User: The target is the S1 RNA-binding domain-containing protein from Coprobacillaceae, and the binder is a 75-residue minibinder.

Target sequence: MEHRVKVGDIIDVTITGIQPYGAFASLPDHSSGLIHISEISDKFVRSVESFVHVGESIRVKVIDIDEVTHQAKLSLKAMHSAKESTKRA

Starting binder sequence, the first template: SELEIAEYQYRTLAQDPRYREVAREILDIFRRNPDKSFDEVIDIIRRLAKEKGSKYWPEAYLFFKFDWEYVKRNR

Predicted complex (target, then binder):
Amino acid sequence: MEHRVKVGDIIDVTITGIQPYGAFASLPDHSSGLIHISEISDKFVRSVESFVHVGESIRVKVIDIDEVTHQAKLSLKAMHSAKESTKRA
Amino acid sequence: SELEIAEYQYRTLAQDPRYREVAREILDIFRRNPDKSFDEVIDIIRRLAKEKGSKYWPEAYLFFKFDWEYVKRNR
Repeated sequence: MEHRVKVGDIIDVTITGIQPYGAFASLPDHSSGLIHISEISDKFVRSVESFVHVGESIRVKVIDIDEVTHQAKLSLKAMHSAKESTKRA
Repeated sequence: SELEIAEYQYRTLAQDPRYREVAREILDIFRRNPDKSFDEVIDIIRRLAKEKGSKYWPEAYLFFKFDWEYVKRNR
């Protein structure tokens, strides 16, 4: 049984590194990914380290996968946008 | 231009000394391939990221690729 992640999956990833442009993460299938700073929040993001920390496990959505390297484009903001779209006053 | 975007990405990544050598190697690939599109050069870098033993190559590749995707979307 294969354990590879795919586009659309909602998974827990471990933050492995933080840079001014985003956060690198390790996925459950041992592949790597990046949360680009533009994918952290729909709101203003002053710095990546205000949102995530090395060693932290966070829930993200896989929004793209490189089919050759199997490295993932990850989104934190997609988790919040989906929840907001279901809210009614 | 596309080369100017790659030069900006180089400077951004090279701020971290751990990535500086890889970032320069990637920029040199863009410079040696002036007739190729950004996406075509990204494919070359992708293959190198799979071949190189350095852990910094896969991460540098991800940054160049995904940052370019945002640049394209915002143009």

Structures and binding effects alike are computed here, not measured, and the predictions may be wrong. The first design is F38M. F38 is on the binder's helix 3 and has no steady contact with the target. Tell me if F38M compromises binding.

Advisor: It doesn't; binding is predicted to improve. M38 doesn't touch the target either. The one new contact is elsewhere, where the binder's D16 now rests against the target's Q19. Nothing at position 38 itself explains the gain, so the cause stays open. F38M is carried forward into the template.

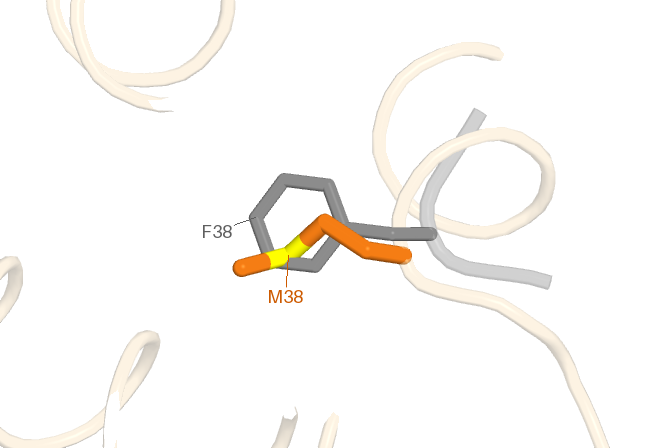
Close-up of F38M, with the old side chain in gray and the new one in orange; no target residue is close enough to be drawn. These views use one predicted model apiece and draw its polar contacts as dashes; the description keeps to bonds found in a majority of the models.

User: Next is E59S. E59 is on the binder's helix 4, lying against the target's F24. Is the E59S variant going to bind the target worse?

Advisor: Yes, far worse, by the prediction. The model no longer settles on one way of docking the binder, so S59 has no dependable contacts to describe. Serine is shorter than glutamate and carries no charge, so it probably can't replace what E59 does beside F24. The template keeps E59.

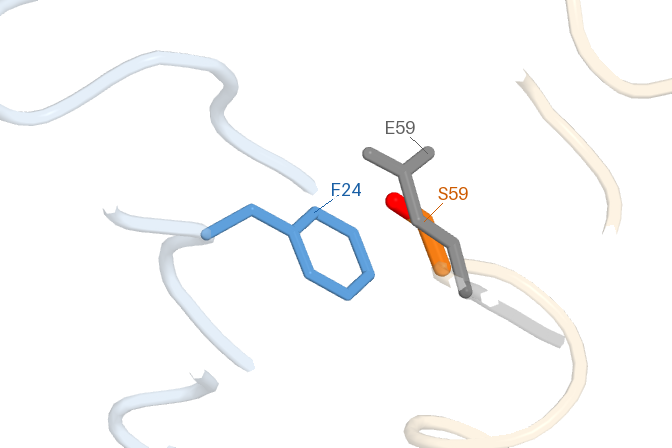
Close-up of E59S, with the target's F24 drawn.

User: Now three substitutions at once on helix 4: L62W/F63A/F66L. In the template, L62 touches the target's F24, G33, L34 and Q71, F63 touches its Y21, and F66 touches its L34, A72 and K73. Assuming the L62W/F63A/F66L variant were built, would it beat the template at binding the target?

Advisor: Most likely, yes, and the predicted gain is large. W62 now reaches the target's D66, Q71, A72 and K73, and its side chain hydrogen-bonds to the backbone of A72. A63 touches the target's Y21 and F24, while L66 keeps L34 and K73. The binder's first helix shifts its contacts too: Q9 meets Y21, T12 meets P20, and L13 moves from Y21 to F24. D16 loses its contacts with Q19.

A likely reason is that the broad tryptophan covers more surface while the smaller A63 makes room for a closer fit. The three substitutions came together, though, so none can claim the credit. All three join the template.

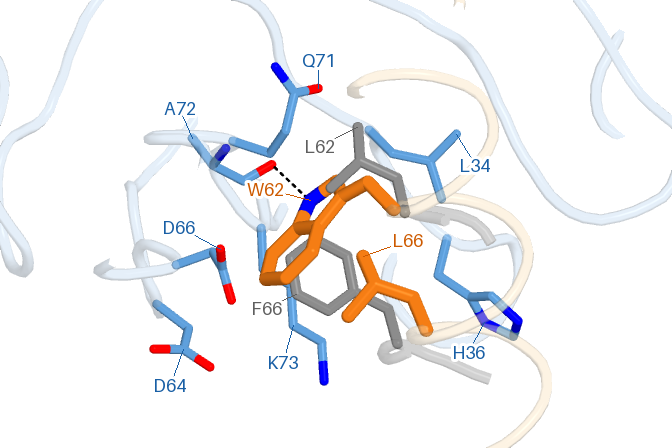
Close-up of L62W and F66L, with the target's L34, H36, D64, D66, Q71, A72 and K73 drawn.

User: Then Q9I/W62L, which puts the original leucine back at position 62. Q9, on helix 1, touches the target's Y21, and W62 has the contacts you just gave. True or false: Q9I/W62L strengthens binding to the target.

Advisor: False; binding is predicted to get weaker. L62 returns to the target's G33, L34 and Q71, giving up D66, A72, K73 and the hydrogen bond. I9 only grazes Y21. The binder's K65 gains a salt bridge with the target's D66, but E59 loses a hydrogen bond to S32.

Leucine is smaller than tryptophan and can't hydrogen-bond through its side chain, which may account for part of the loss. How much belongs to Q9I is unknown. The template keeps Q9 and W62.

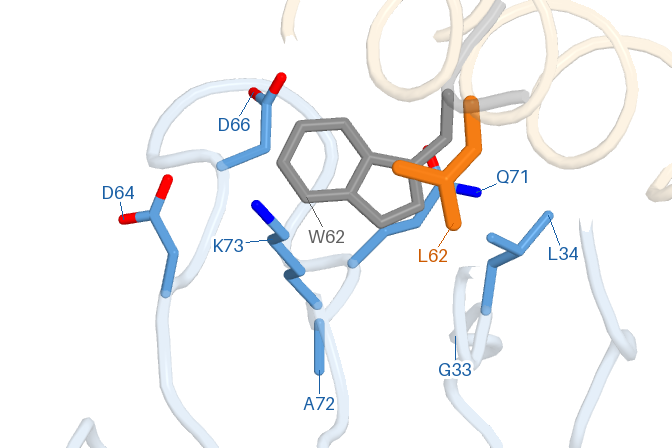
Close-up of W62L, with the target's G33, L34, D64, D66, Q71, A72 and K73 drawn.

User: K50R/Y70E is next. K50, on helix 3, touches the target's V68, and Y70, near the end of helix 4, touches its H36 and S38. Tell me if K50R/Y70E compromises binding.

Advisor: No, binding is predicted to stay about the same. R50 still meets V68, and E70 still meets H36 and S38. Arginine keeps lysine's positive charge, and the contacts survive even the larger change from tyrosine to glutamate, which fits the flat result. With no gain, the template stays as it was.

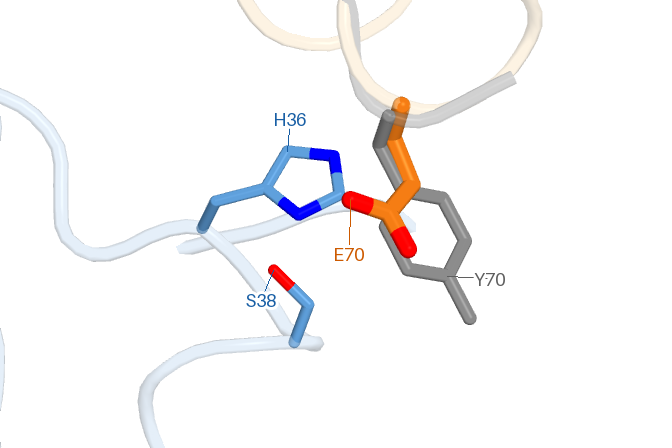
Close-up of Y70E, with the target's H36 and S38 drawn.

User: What about D67V/R75Q? D67, on helix 4, touches the target's Y21 and hydrogen-bonds to its H36. R75 is the binder's last residue and has no steady contact. Is the D67V/R75Q variant going to bind the target worse?

Advisor: No, better, according to the prediction. V67 gives up the hydrogen bond to H36 but stays against Y21, and Q75 still touches nothing. A nonpolar valine probably suits the aromatic face of Y21 better than a charged aspartate does. That is only an inference, since R75Q came along and wasn't tested separately. Both substitutions go into the template.

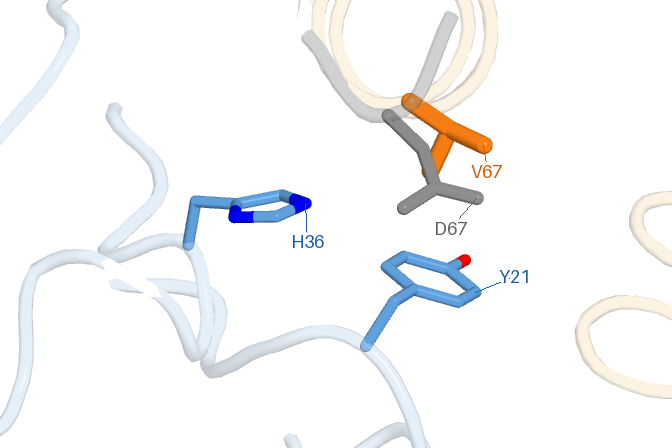
Close-up of D67V, with the target's Y21 and H36 drawn.

User: Back to position 59, with E59N. E59 now touches the target's F24 and S32 and hydrogen-bonds to S32. Assuming the E59N variant were built, would it beat the template at binding the target?

Advisor: Probably not; it is predicted to fall far short. As with serine, the docking becomes uncertain. Asparagine is polar, but like serine it is shorter than glutamate and uncharged, so length, charge or both may matter here. E59 stays.

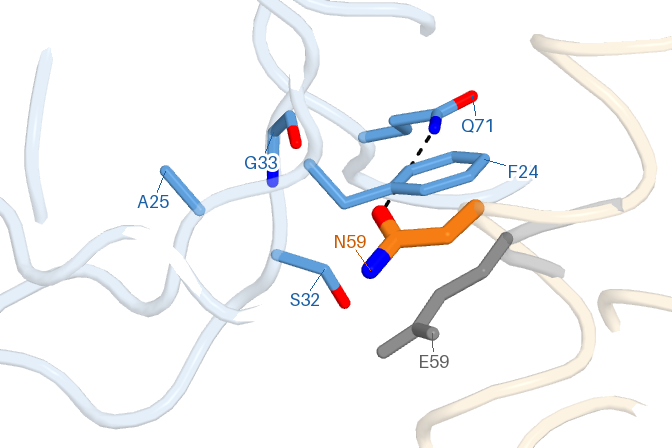
Close-up of E59N, with the target's F24, A25, S32, G33 and Q71 drawn.

User: Suppose E59N is paired with a substitution on helix 2, giving Y19L/E59N. Y19 touches the target's F24, the same residue E59 leans on. True or false: Y19L/E59N strengthens binding to the target.

Advisor: False; binding is predicted to get much weaker, again without a dependable docked position. E59N alone already does that, so this design can't show whether leucine is acceptable at position 19. The template is unchanged.

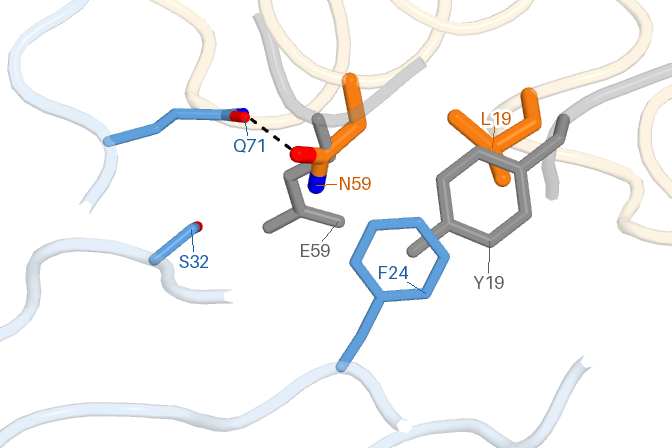
Close-up of Y19L and E59N, with the target's F24, S32 and Q71 drawn.

User: F64A changes a helix 4 residue that has no steady contact with the target. Tell me if F64A compromises binding.

Advisor: Yes, binding is badly compromised in the prediction, and the docked position is lost. Since F64 doesn't touch the target, its value is probably indirect: a large aromatic side chain may help hold the binder's own helices together, and alanine is too small to do the same. F64 stays.

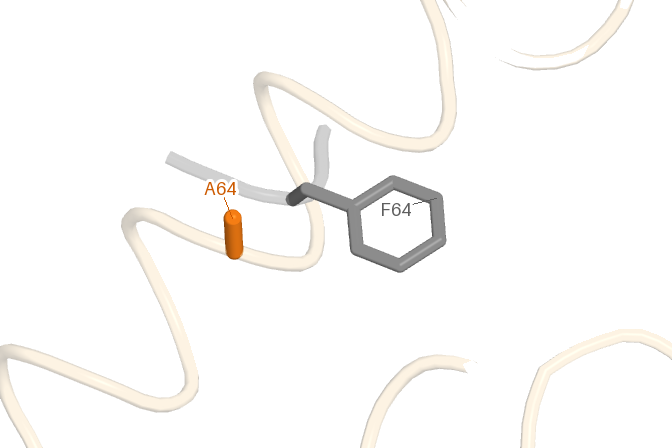
Close-up of F64A; no target residue is close enough to be drawn.

User: On helix 1, T12 touches the target's P20. Is the T12M variant going to bind the target worse?

Advisor: No, about equally, as predicted. M12 still touches P20, and the binder's backbone at that position gains a hydrogen bond to the target's Q19. The extra contact brings no predicted benefit, so the spot seems tolerant of a longer nonpolar side chain. The template keeps T12.

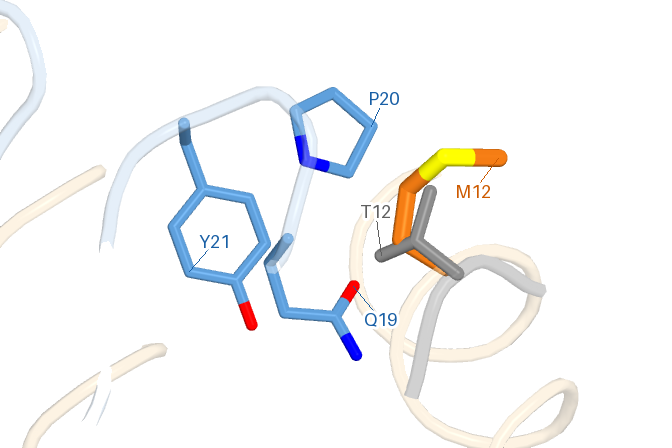
Close-up of T12M, with the target's Q19, P20 and Y21 drawn.

User: Q15 is near the end of helix 1, with no steady target contact. Assuming the Q15T variant were built, would it beat the template at binding the target?

Advisor: Probably not; the prediction has it falling far short, with no reliable docking. The contacts don't explain why, because Q15 had none to lose. Q15 stays.

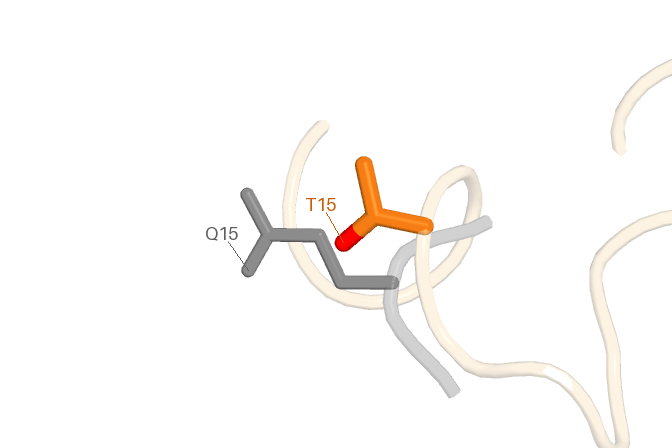
Close-up of Q15T, with the variant laid onto the earlier design's pose; no target residue is close enough to be drawn.

User: And Q15T together with E59N? The old contacts are as before: none for Q15, and F24 and S32 for E59. True or false: Q15T/E59N strengthens binding to the target.

Advisor: False; binding is predicted to be much weaker. This time, however, the model does place the binder. N59 touches the target's F24 and hydrogen-bonds to both S32 and Q71, while T15 touches nothing. So N59 can make reasonable-looking contacts in a design that still does badly, and the contacts alone don't explain the loss. The template stands.

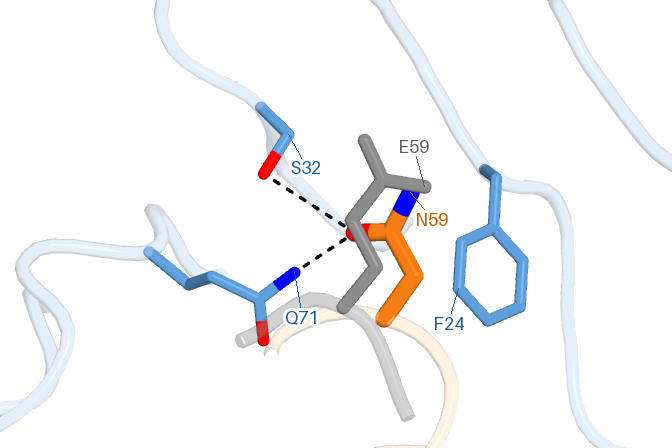
Close-up of E59N from the Q15T/E59N design, with the target's F24, S32 and Q71 drawn.

User: Now E59N/Y70H, where Y70 again starts out against the target's H36 and S38. Tell me if E59N/Y70H compromises binding.

Advisor: Yes, severely, by the prediction, and no dependable contacts remain at either position. E59N is enough to cause this by itself, so histidine at position 70 can't be judged. Neither substitution is kept.

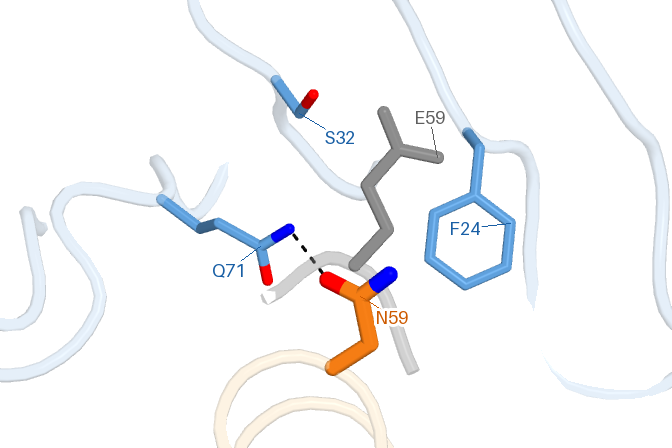
Close-up of E59N from the E59N/Y70H design, with the target's F24, S32 and Q71 drawn.

User: R46Q/K50R changes two positively charged residues on helix 3. R46 forms a salt bridge with the target's D66 and touches V68, which K50 also touches. Is the R46Q/K50R variant going to bind the target worse?

Advisor: Yes, much worse, as predicted, with the docked position lost. Glutamine has no charge, so it can't keep the salt bridge with D66. Suspicion falls on R46Q, because K50R was harmless alongside Y70E in an earlier template, but R46Q was never tried alone. Both original residues stay.

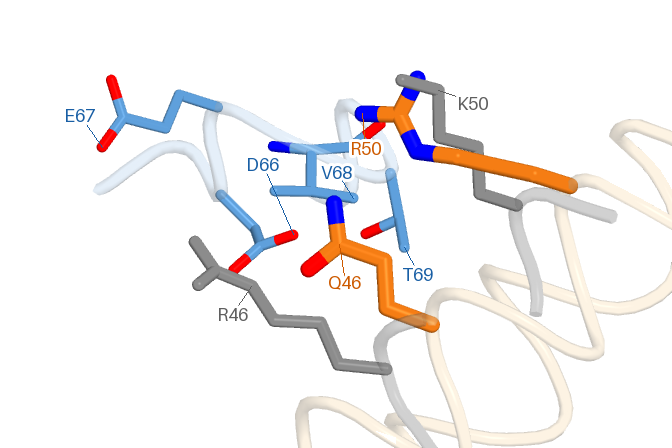
Close-up of R46Q and K50R, with the variant laid onto the earlier design's pose and the target's D66, E67, V68 and T69 drawn.

User: Y19S changes position 19 alone, where the tyrosine touches the target's F24. Assuming the Y19S variant were built, would it beat the template at binding the target?

Advisor: Probably not; it is predicted to fall far short, and the docking is no longer reliable. Serine is small and polar, so it likely can't cover the aromatic F24 as tyrosine does. Y19 stays.

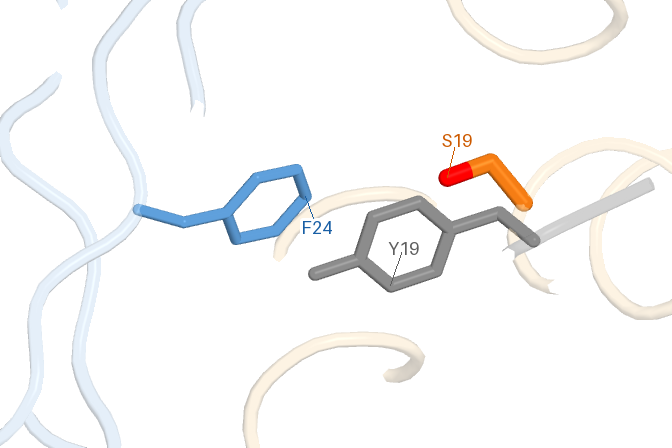
Close-up of Y19S, with the variant laid onto the earlier design's pose and the target's F24 drawn.

User: Y8F/E59N pairs position 59 with Y8 on helix 1, which only brushes the target's P20 and Y21. True or false: Y8F/E59N strengthens binding to the target.

Advisor: False; binding is predicted to be far weaker, with no settled docking. E59N accounts for a loss of this kind without help, so Y8F remains untested in practice. The template is unchanged.

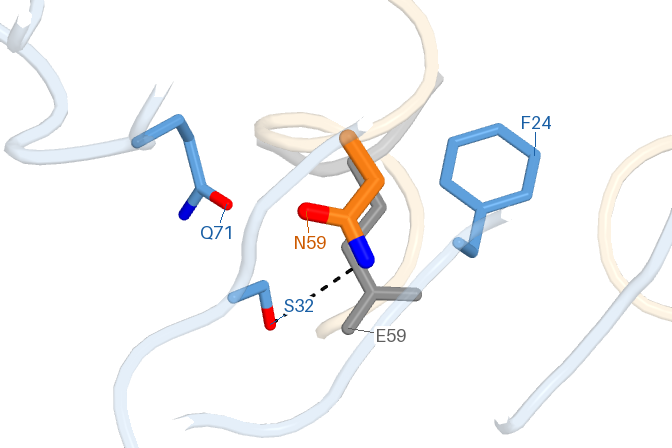
Close-up of E59N from the Y8F/E59N design, with the target's F24, S32 and Q71 drawn.

User: Which design is the best overall, then?

Advisor: The template after D67V/R75Q. It carries F38M, L62W, F63A, F66L, D67V and R75Q, and its predicted binding is far stronger than the starting design's.

Best design sequence: SELEIAEYQYRTLAQDPRYREVAREILDIFRRNPDKSMDEVIDIIRRLAKEKGSKYWPEAYWAFKLVWEYVKRNQ

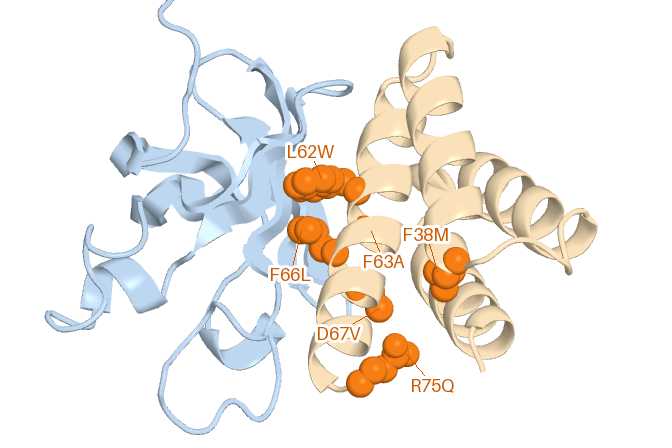
The whole final complex, with the target in pale blue, the binder in pale orange, and the side chains that differ from the start shown as orange spheres.

User: So what does this target want from a binder?

Advisor: The predictions favor an aromatic and nonpolar surface against the target's Y21, F24 and L34, framed by a few well-placed charged or polar groups. Helix 4 carries most of it. Position 59 wants glutamate beside F24 and S32: serine and asparagine both do far worse, even when asparagine keeps similar contacts. Position 62 seems to want a broad aromatic that can also hydrogen-bond, such as tryptophan over Q71, A72 and K73, though it was always changed along with other residues. Small or nonpolar side chains at 63, 66 and 67 belong to the designs that improved, but their separate shares are unknown.

On helix 2, position 19 favors a tyrosine against F24, and serine is a poor substitute. On helix 3, position 46 probably wants a positive charge facing the target's D66, while position 50 accepts lysine or arginine beside V68.

User: And what should be avoided?

Advisor: The predictions advise against shortening or neutralizing E59, trimming Y19 to a small polar residue, and probably removing the charge at R46. They also warn against treating residues without target contacts as free to change: F64A and Q15T are both predicted to be very damaging, while F38M helps. Positions 12 and 70 look more forgiving, since T12M and the design containing Y70E hold steady, so they are safer places to explore.